Researcher: The target is the archaeal large ribosomal subunit protein uL29, and the binder is a nanobody. Which surface does it cover?

Target sequence: MAILHVDEIRDMTAAEREVELEQLETELLNEKAVLAAGGAPENPGRIGELKRTIARVKTIQREEGDFDE

Starting nanobody: QVQLVESGGGLVQAGGSLRLSCAASGSTLINYTTGWYRQAPGKERELVAAIIANSGKPYYADSVKGRFTISRDNAKNTVYLQMNSLKPEDTAVYYCAARLEVFSPTYWGQGTQVTVSS

A model of the two together, with the target as the first chain:
Amino acid sequence: MAILHVDEIRDMTAAEREVELEQLETELLNEKAVLAAGGAPENPGRIGELKRTIARVKTIQREEGDFDE
Amino acid sequence: QVQLVESGGGLVQAGGSLRLSCAASGSTLINYTTGWYRQAPGKERELVAAIIANSGKPYYADSVKGRFTISRDNAKNTVYLQMNSLKPEDTAVYYCAARLEVFSPTYWGQGTQVTVSS
């Protein structure tokens, strides 16, 4: 069960958080596209975990001031 | 599993250029988010540049924007880092890294030394 913990996200640089976020959003889009085409996801809980992880990264980006400069 | 082999490191004068290569075997890199990290003595490893899986969208650390360019050659299964306008603070061991998904293990190359003299 891999989870991206808050401490790990805080230890990232701003560029690293951007990469993580883009990859997470791409993975979420792909999972949603499979469902929209009528397919069954291989891991039913994955969409939920992707959404929670995305929210976590975005919160930390704001807290760390990634967009201030 | 994917195996990564870096090359192209060396000694270069400030203002110079180097091109690093990361050749992959065992899997095609197009499905991996790949990138370059560097670690200078006494510092933590940091991301330099990355290419996102499939889309190929590039990302750069602020310290290298405008000077470094990451690219991927899918036919050669190789990722490149073109480093221009090199500075002494770019001196580090550069590592190639690849990861299939955010929750997947990261595969690392052995590293290649880049030394920029003034």

Modeller: Mainly a helical stretch from target A15 to E27, where glutamates surround V19, Q23 and L24. The binder's CDR3 also reaches the target's N-terminus and a second helix around R46. Numbering runs sequentially along each chain, without an antibody scheme. All structures and binding outcomes here are computed, and none is an experimental measurement.

Researcher: Each variant is compared with the parent, the best design so far. In CDR2, binder I52 rests against target V19 and E22. What does I52K do?

Modeller: It ranks far worse, and the complex cannot be placed reliably. Lysine might seem a natural partner for E22, but burying a charge beside nonpolar V19 is probably costly.

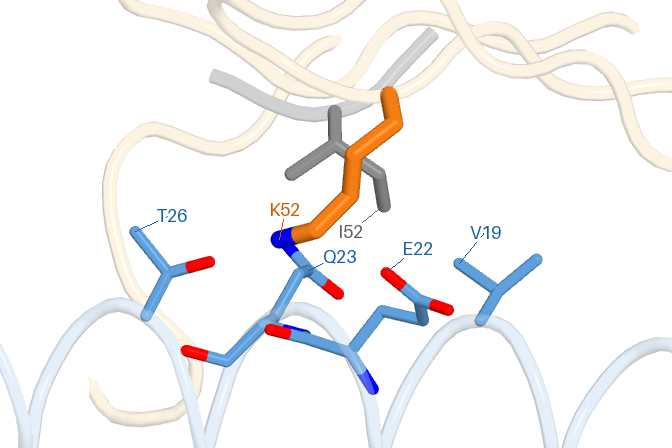
I52K is shown near target V19, E22 and Q23, with the old side chain gray, the new one orange and target residues blue. Only one of the repeated predictions is pictured each time, with dashes for its possible hydrogen bonds; the text counts only contacts that most of the models share.

Researcher: In CDR3, binder V102 touches target Q23 and L24, and its backbone hydrogen-bonds to E27. What about V102Y?

Modeller: This variant scores far below the parent, with no dependable binding geometry. The ring is probably too large for the space valine occupies.

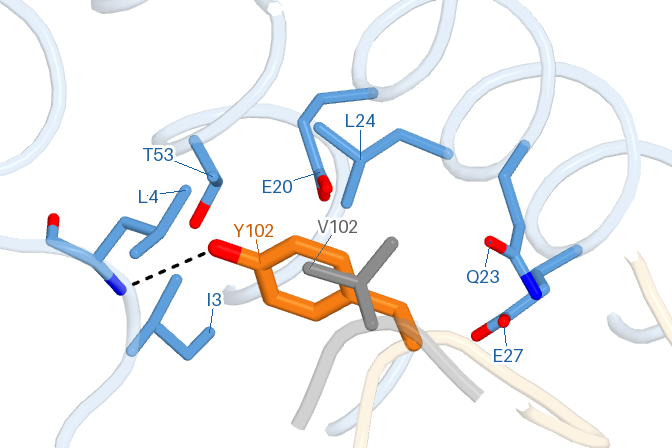
V102Y is shown with target Q23, L24 and E27.

Researcher: And V102S, at that same spot against Q23 and L24?

Modeller: Predicted binding is reduced. Serine keeps the L24 contact and backbone bond and adds hydrogen bonds to target E20 and E27, but no longer lies against Q23, while binder F103 loses target I3. The new bonds apparently cannot replace valine's nonpolar fit.

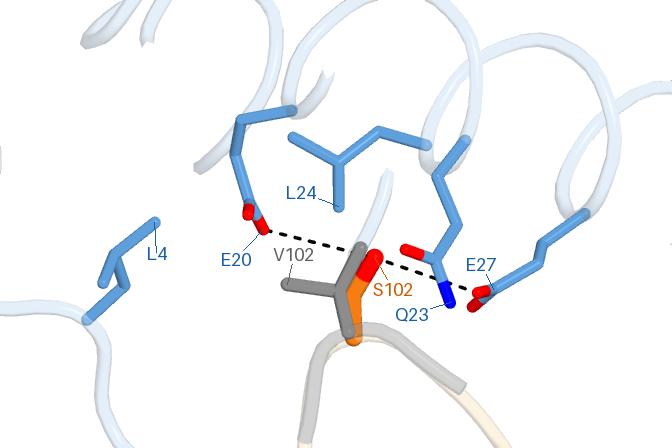
V102S is shown with target E20, L24 and E27.

Researcher: Binder T33, in CDR1, touches target Q23 and hydrogen-bonds to it. How does T33V fare?

Modeller: It is a much poorer predicted binder, and its placement is uncertain. Valine has nearly threonine's shape but no hydroxyl, so this spot beside the Q23 amide may prefer a polar group.

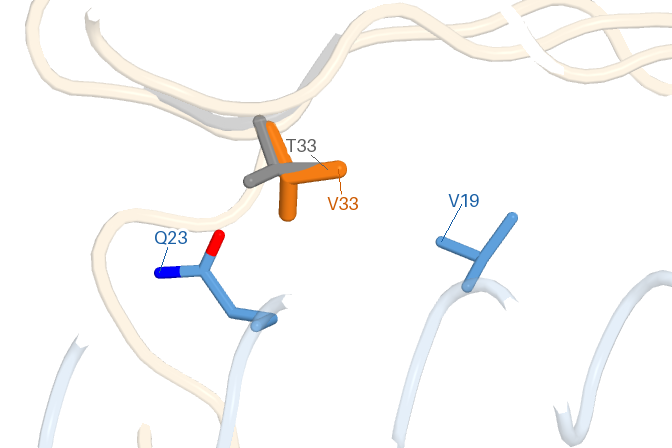
T33V is shown with target V19 and Q23.

Researcher: What if V102T replaces the valine that meets target Q23 and L24?

Modeller: That ranks worse. Threonine retains L24 and the backbone bond and adds a hydrogen bond to E27, but both it and binder T33 lose their packing against Q23. Since the shape is similar, the result suggests that position 102 favors a fully nonpolar side chain.

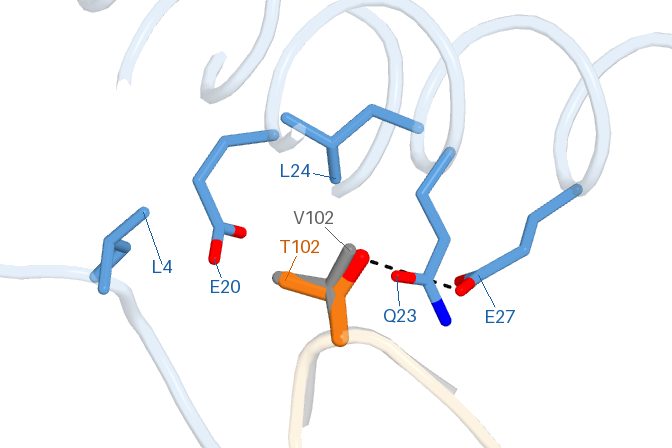
V102T is shown with target Q23, L24 and E27.

Researcher: How about I52M, replacing the isoleucine against target V19 and E22?

Modeller: Predicted binding is improved, and this becomes the parent. Methionine touches the same two residues, and binder V102 gains contact with E27. A flexible, unbranched, nonpolar chain may settle more easily against the helix. Binder T33 loses its Q23 contacts, so that hydrogen bond is apparently dispensable here.

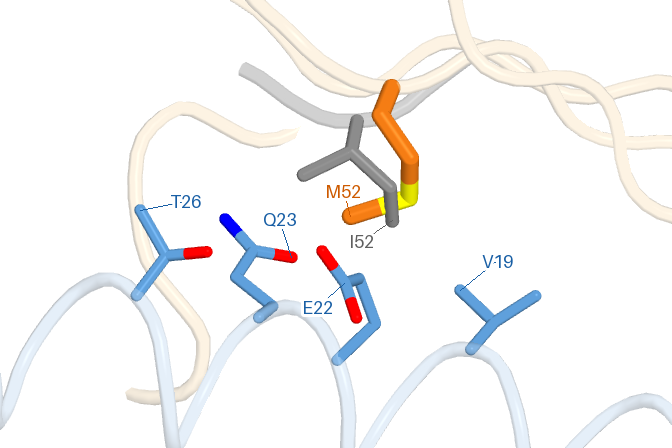
I52M is shown with target V19, E22 and Q23.

Researcher: Binder R99, in CDR3, forms a salt bridge with target E20 and a hydrogen bond to Q23. What happens with R99S?

Modeller: It scores far below the parent and yields no trustworthy pose. Serine is probably too short to reach across to the helix, though this substitution alone cannot separate length from charge.

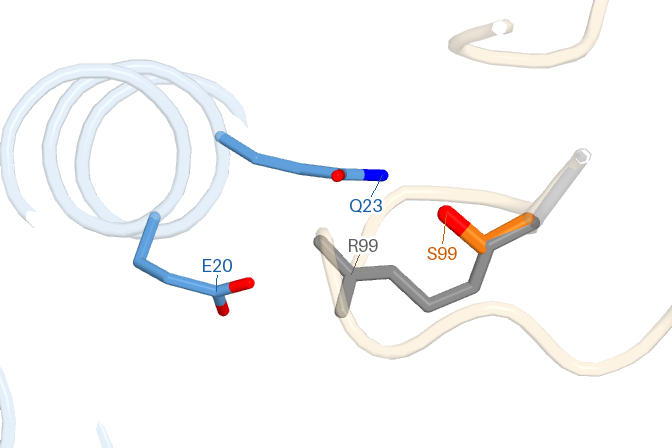
R99S, laid onto the earlier design's pose, is shown with target E20 and Q23.

Researcher: In this parent, binder F103 in CDR3 contacts target A2, I3, L24 and T53. What does F103L give?

Modeller: Predicted binding is essentially unchanged, so phenylalanine stays. Leucine lies against target A2, I3 and L4, and binder V102 loses its packing against E27. The N-terminus seems to offer alternative contacts to a smaller side chain.

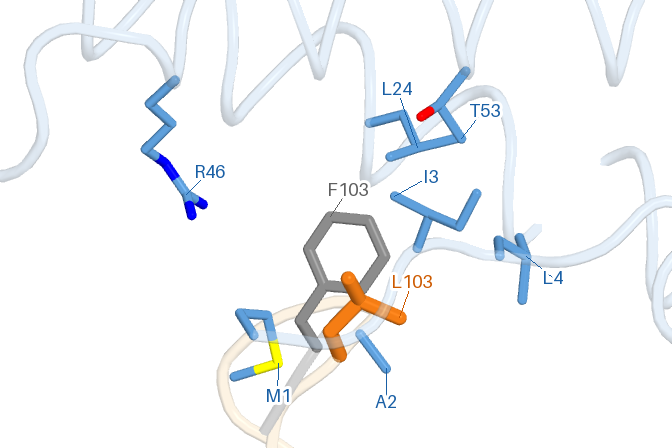
F103L is shown with target A2, I3, L4, L24 and T53.

Researcher: Binder E101, also in CDR3, makes a salt bridge with target R46 and sits against the like-charged E27. What about E101S?

Modeller: This variant ranks better and is carried forward. Serine only grazes Q23 and E27. Binder F103 trades target A2 for R46 and L50, and binder L100 loses its backbone bond to Q23. Relief from repulsion, along with room for the loop to shift, plausibly outweighs the lost salt bridge.

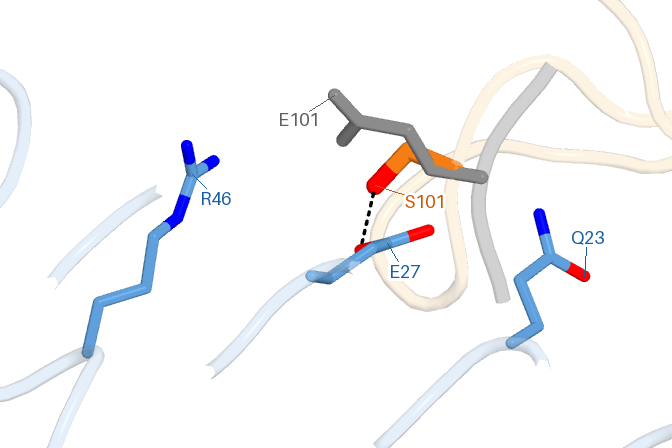
E101S is shown with target Q23, E27 and R46.

Researcher: Binder M52 now lies against target E22. What does the reversion M52I do alongside S101?

Modeller: Predicted binding is sharply reduced. Isoleucine still touches E22, and binder T33 regains its Q23 contacts, so the contacts do not explain the drop. It does agree with the earlier preference for methionine.

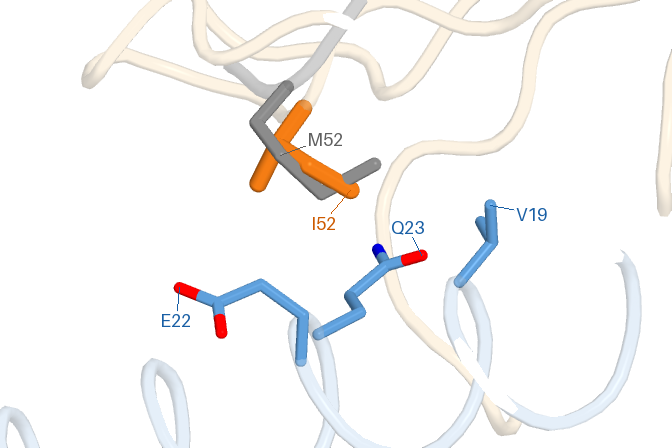
M52I is shown with target V19, E22 and Q23.

Researcher: And R99M, replacing the arginine that bonds to target E20 and Q23?

Modeller: It scores level with the parent, which keeps arginine. Methionine gives up the salt bridge but rests against Q23, and binder T33 recovers its hydrogen bond there. Taken with R99S, this suggests that reach matters more than positive charge.

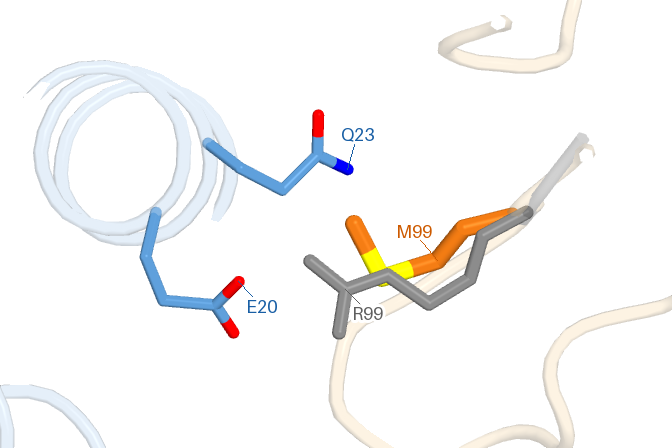
R99M is shown with target E20 and Q23.

Researcher: Binder S101 makes only light contact with target Q23 and E27. How does S101L compare?

Modeller: It ranks far worse. Leucine presses against E27, binder F103 leaves R46 and L50 for A2, and L100 regains its backbone bond to Q23. These contacts resemble those with E101, suggesting that bulk here, even uncharged, disturbs the arrangement serine allows.

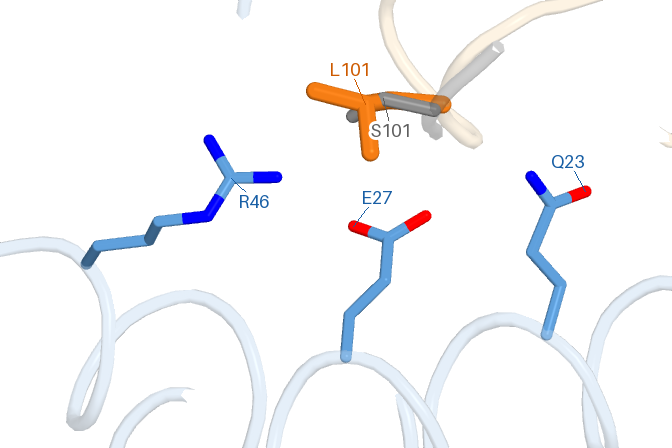
S101L is shown with target Q23, E27 and R46.

Researcher: What about M52N, where methionine meets target E22?

Modeller: The variant is a far poorer predicted binder. Asparagine still contacts E22, so no lost partner accounts for it. Considering lysine and isoleucine too, the site seems to favor methionine's combination of length, flexibility and nonpolar character.

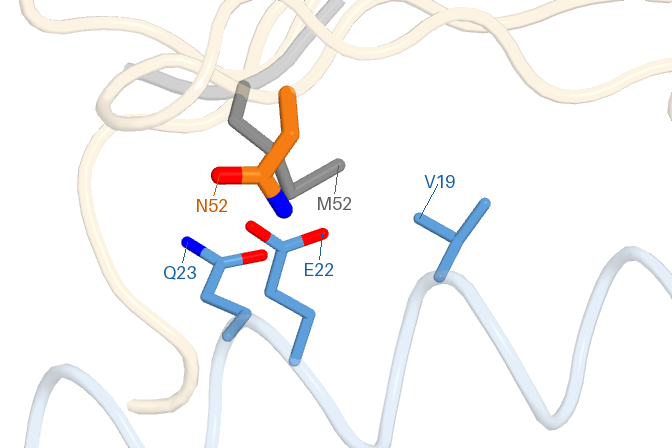
M52N is shown with target V19, E22 and Q23.

Researcher: Binder Y59, in CDR2, covers target E18, V19 and E22. What follows from Y59I?

Modeller: It scores above the parent and takes its place. Isoleucine keeps all three contacts, and binder K57 now meets E22 and forms a salt bridge. The smaller side chain may make room for that lysine while still covering V19.

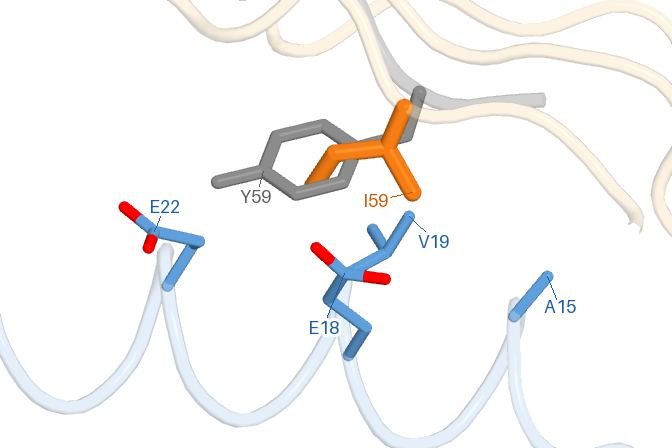
Y59I is shown with target E18, V19 and E22.

Researcher: Binder F103 now touches target I3, R46 and L50. How does F103L behave in this setting?

Modeller: It ranks about the same and is not kept. Leucine just brushes I3 and R46. Elsewhere, binder T33 and L100 gain hydrogen bonds to Q23, V102 reaches target L4, and A50 loses V19. These shifts may offset the missing ring.

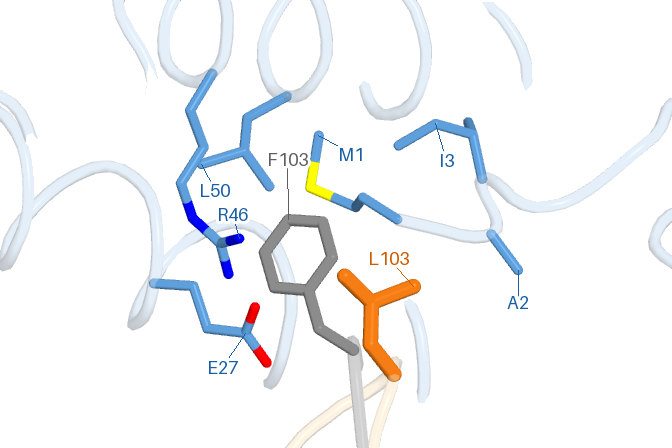
F103L is shown with target I3, R46 and L50.

Researcher: And F103Y, adding a hydroxyl to the ring beside I3, R46 and L50?

Modeller: Predicted binding hardly moves, and the parent stays. Tyrosine keeps I3 and R46 and exchanges L50 for E27. Contacts around target V19 and Q23 also reshuffle, including the loss of binder R99's hydrogen bond. There seems to be room for the hydroxyl but no net benefit.

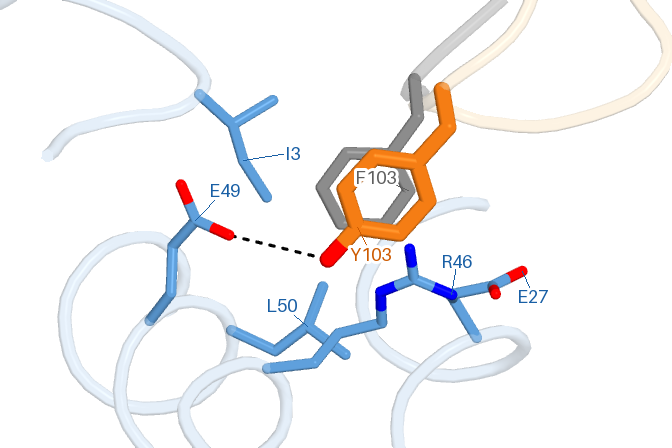
F103Y is shown with target I3, E27, R46 and L50.

Researcher: What does F103E do, putting a charge among those same three target residues?

Modeller: This also scores on a par with the parent and is not adopted. Glutamate touches I3 and forms a salt bridge with R46, which may compensate for the lost ring. Among other shifts, binder T33 replaces R99 in hydrogen-bonding to Q23. Position 103 appears to accept quite different chemistry.

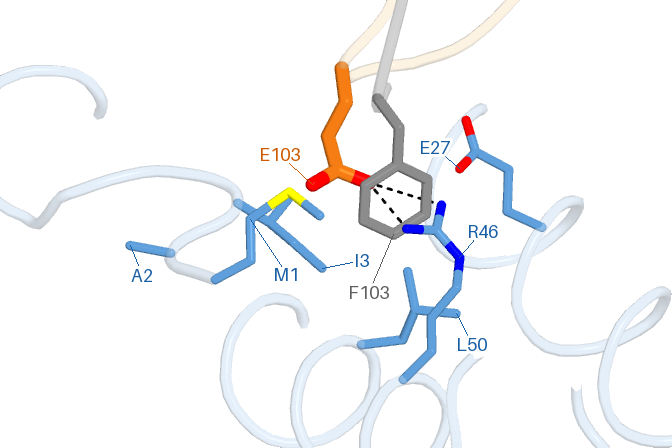
F103E is shown with target I3, R46 and L50.

Researcher: How does S101W fare, in place of the serine that skims target Q23 and E27?

Modeller: It ranks worse. Tryptophan lies against E27 and R46, and binder T33 regains Q23, but V102 trades I3 and Q23 for L4, and A50 loses V19. The ring probably displaces its neighbors. Leucine cost more despite being smaller, so size alone does not set the penalty.

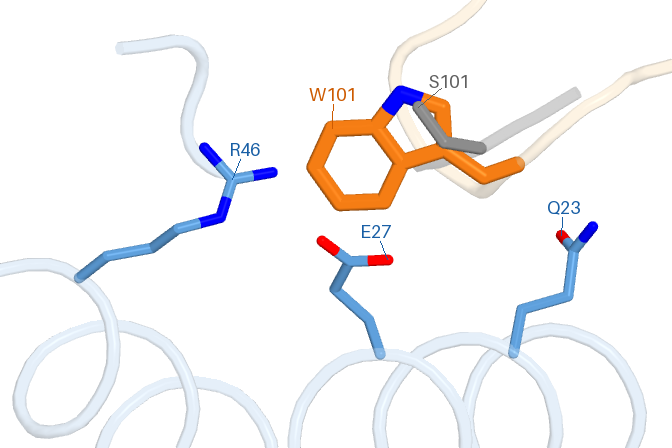
S101W is shown with target Q23, E27 and R46.

Researcher: Which design is best overall?

Modeller: The one carrying I52M/Y59I/E101S. It ranks far better than the starting nanobody, and its predicted interface is confident.

Final nanobody: QVQLVESGGGLVQAGGSLRLSCAASGSTLINYTTGWYRQAPGKERELVAAIMANSGKPIYADSVKGRFTISRDNAKNTVYLQMNSLKPEDTAVYYCAARLSVFSPTYWGQGTQVTVSS

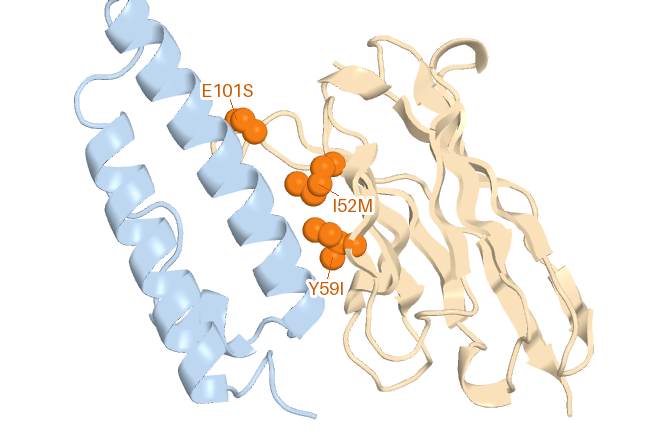
The whole final complex is shown with the target pale blue, the binder pale orange and the side chains that differ from the start as orange spheres.

Researcher: So what does this target want from a binder?

Modeller: The predictions favor close nonpolar contact along the acidic helix, with a few polar partners. Binder L47, A50 and I59 cover target V19, and the backbone of framework residue L47 bonds to E16, though L47 and A50 are untested. Methionine at 52 lies against E22 and Q23, and isoleucine at 59 accompanies a salt bridge from K57 to E22.

In CDR3, the predictions favor a long side chain at 99, either arginine or methionine, and a small, uncharged one at 101. Valine is preferred at 102, against target Q23 and L24 with its backbone bonded to E27. Position 103 tolerates every replacement tried.

They disfavor lysine, asparagine or isoleucine at 52, valine in place of T33, serine at 99, acid or bulk at 101, and polar or large residues at 102. On this surface, an extra hydrogen bond or salt bridge does not by itself mean better predicted binding.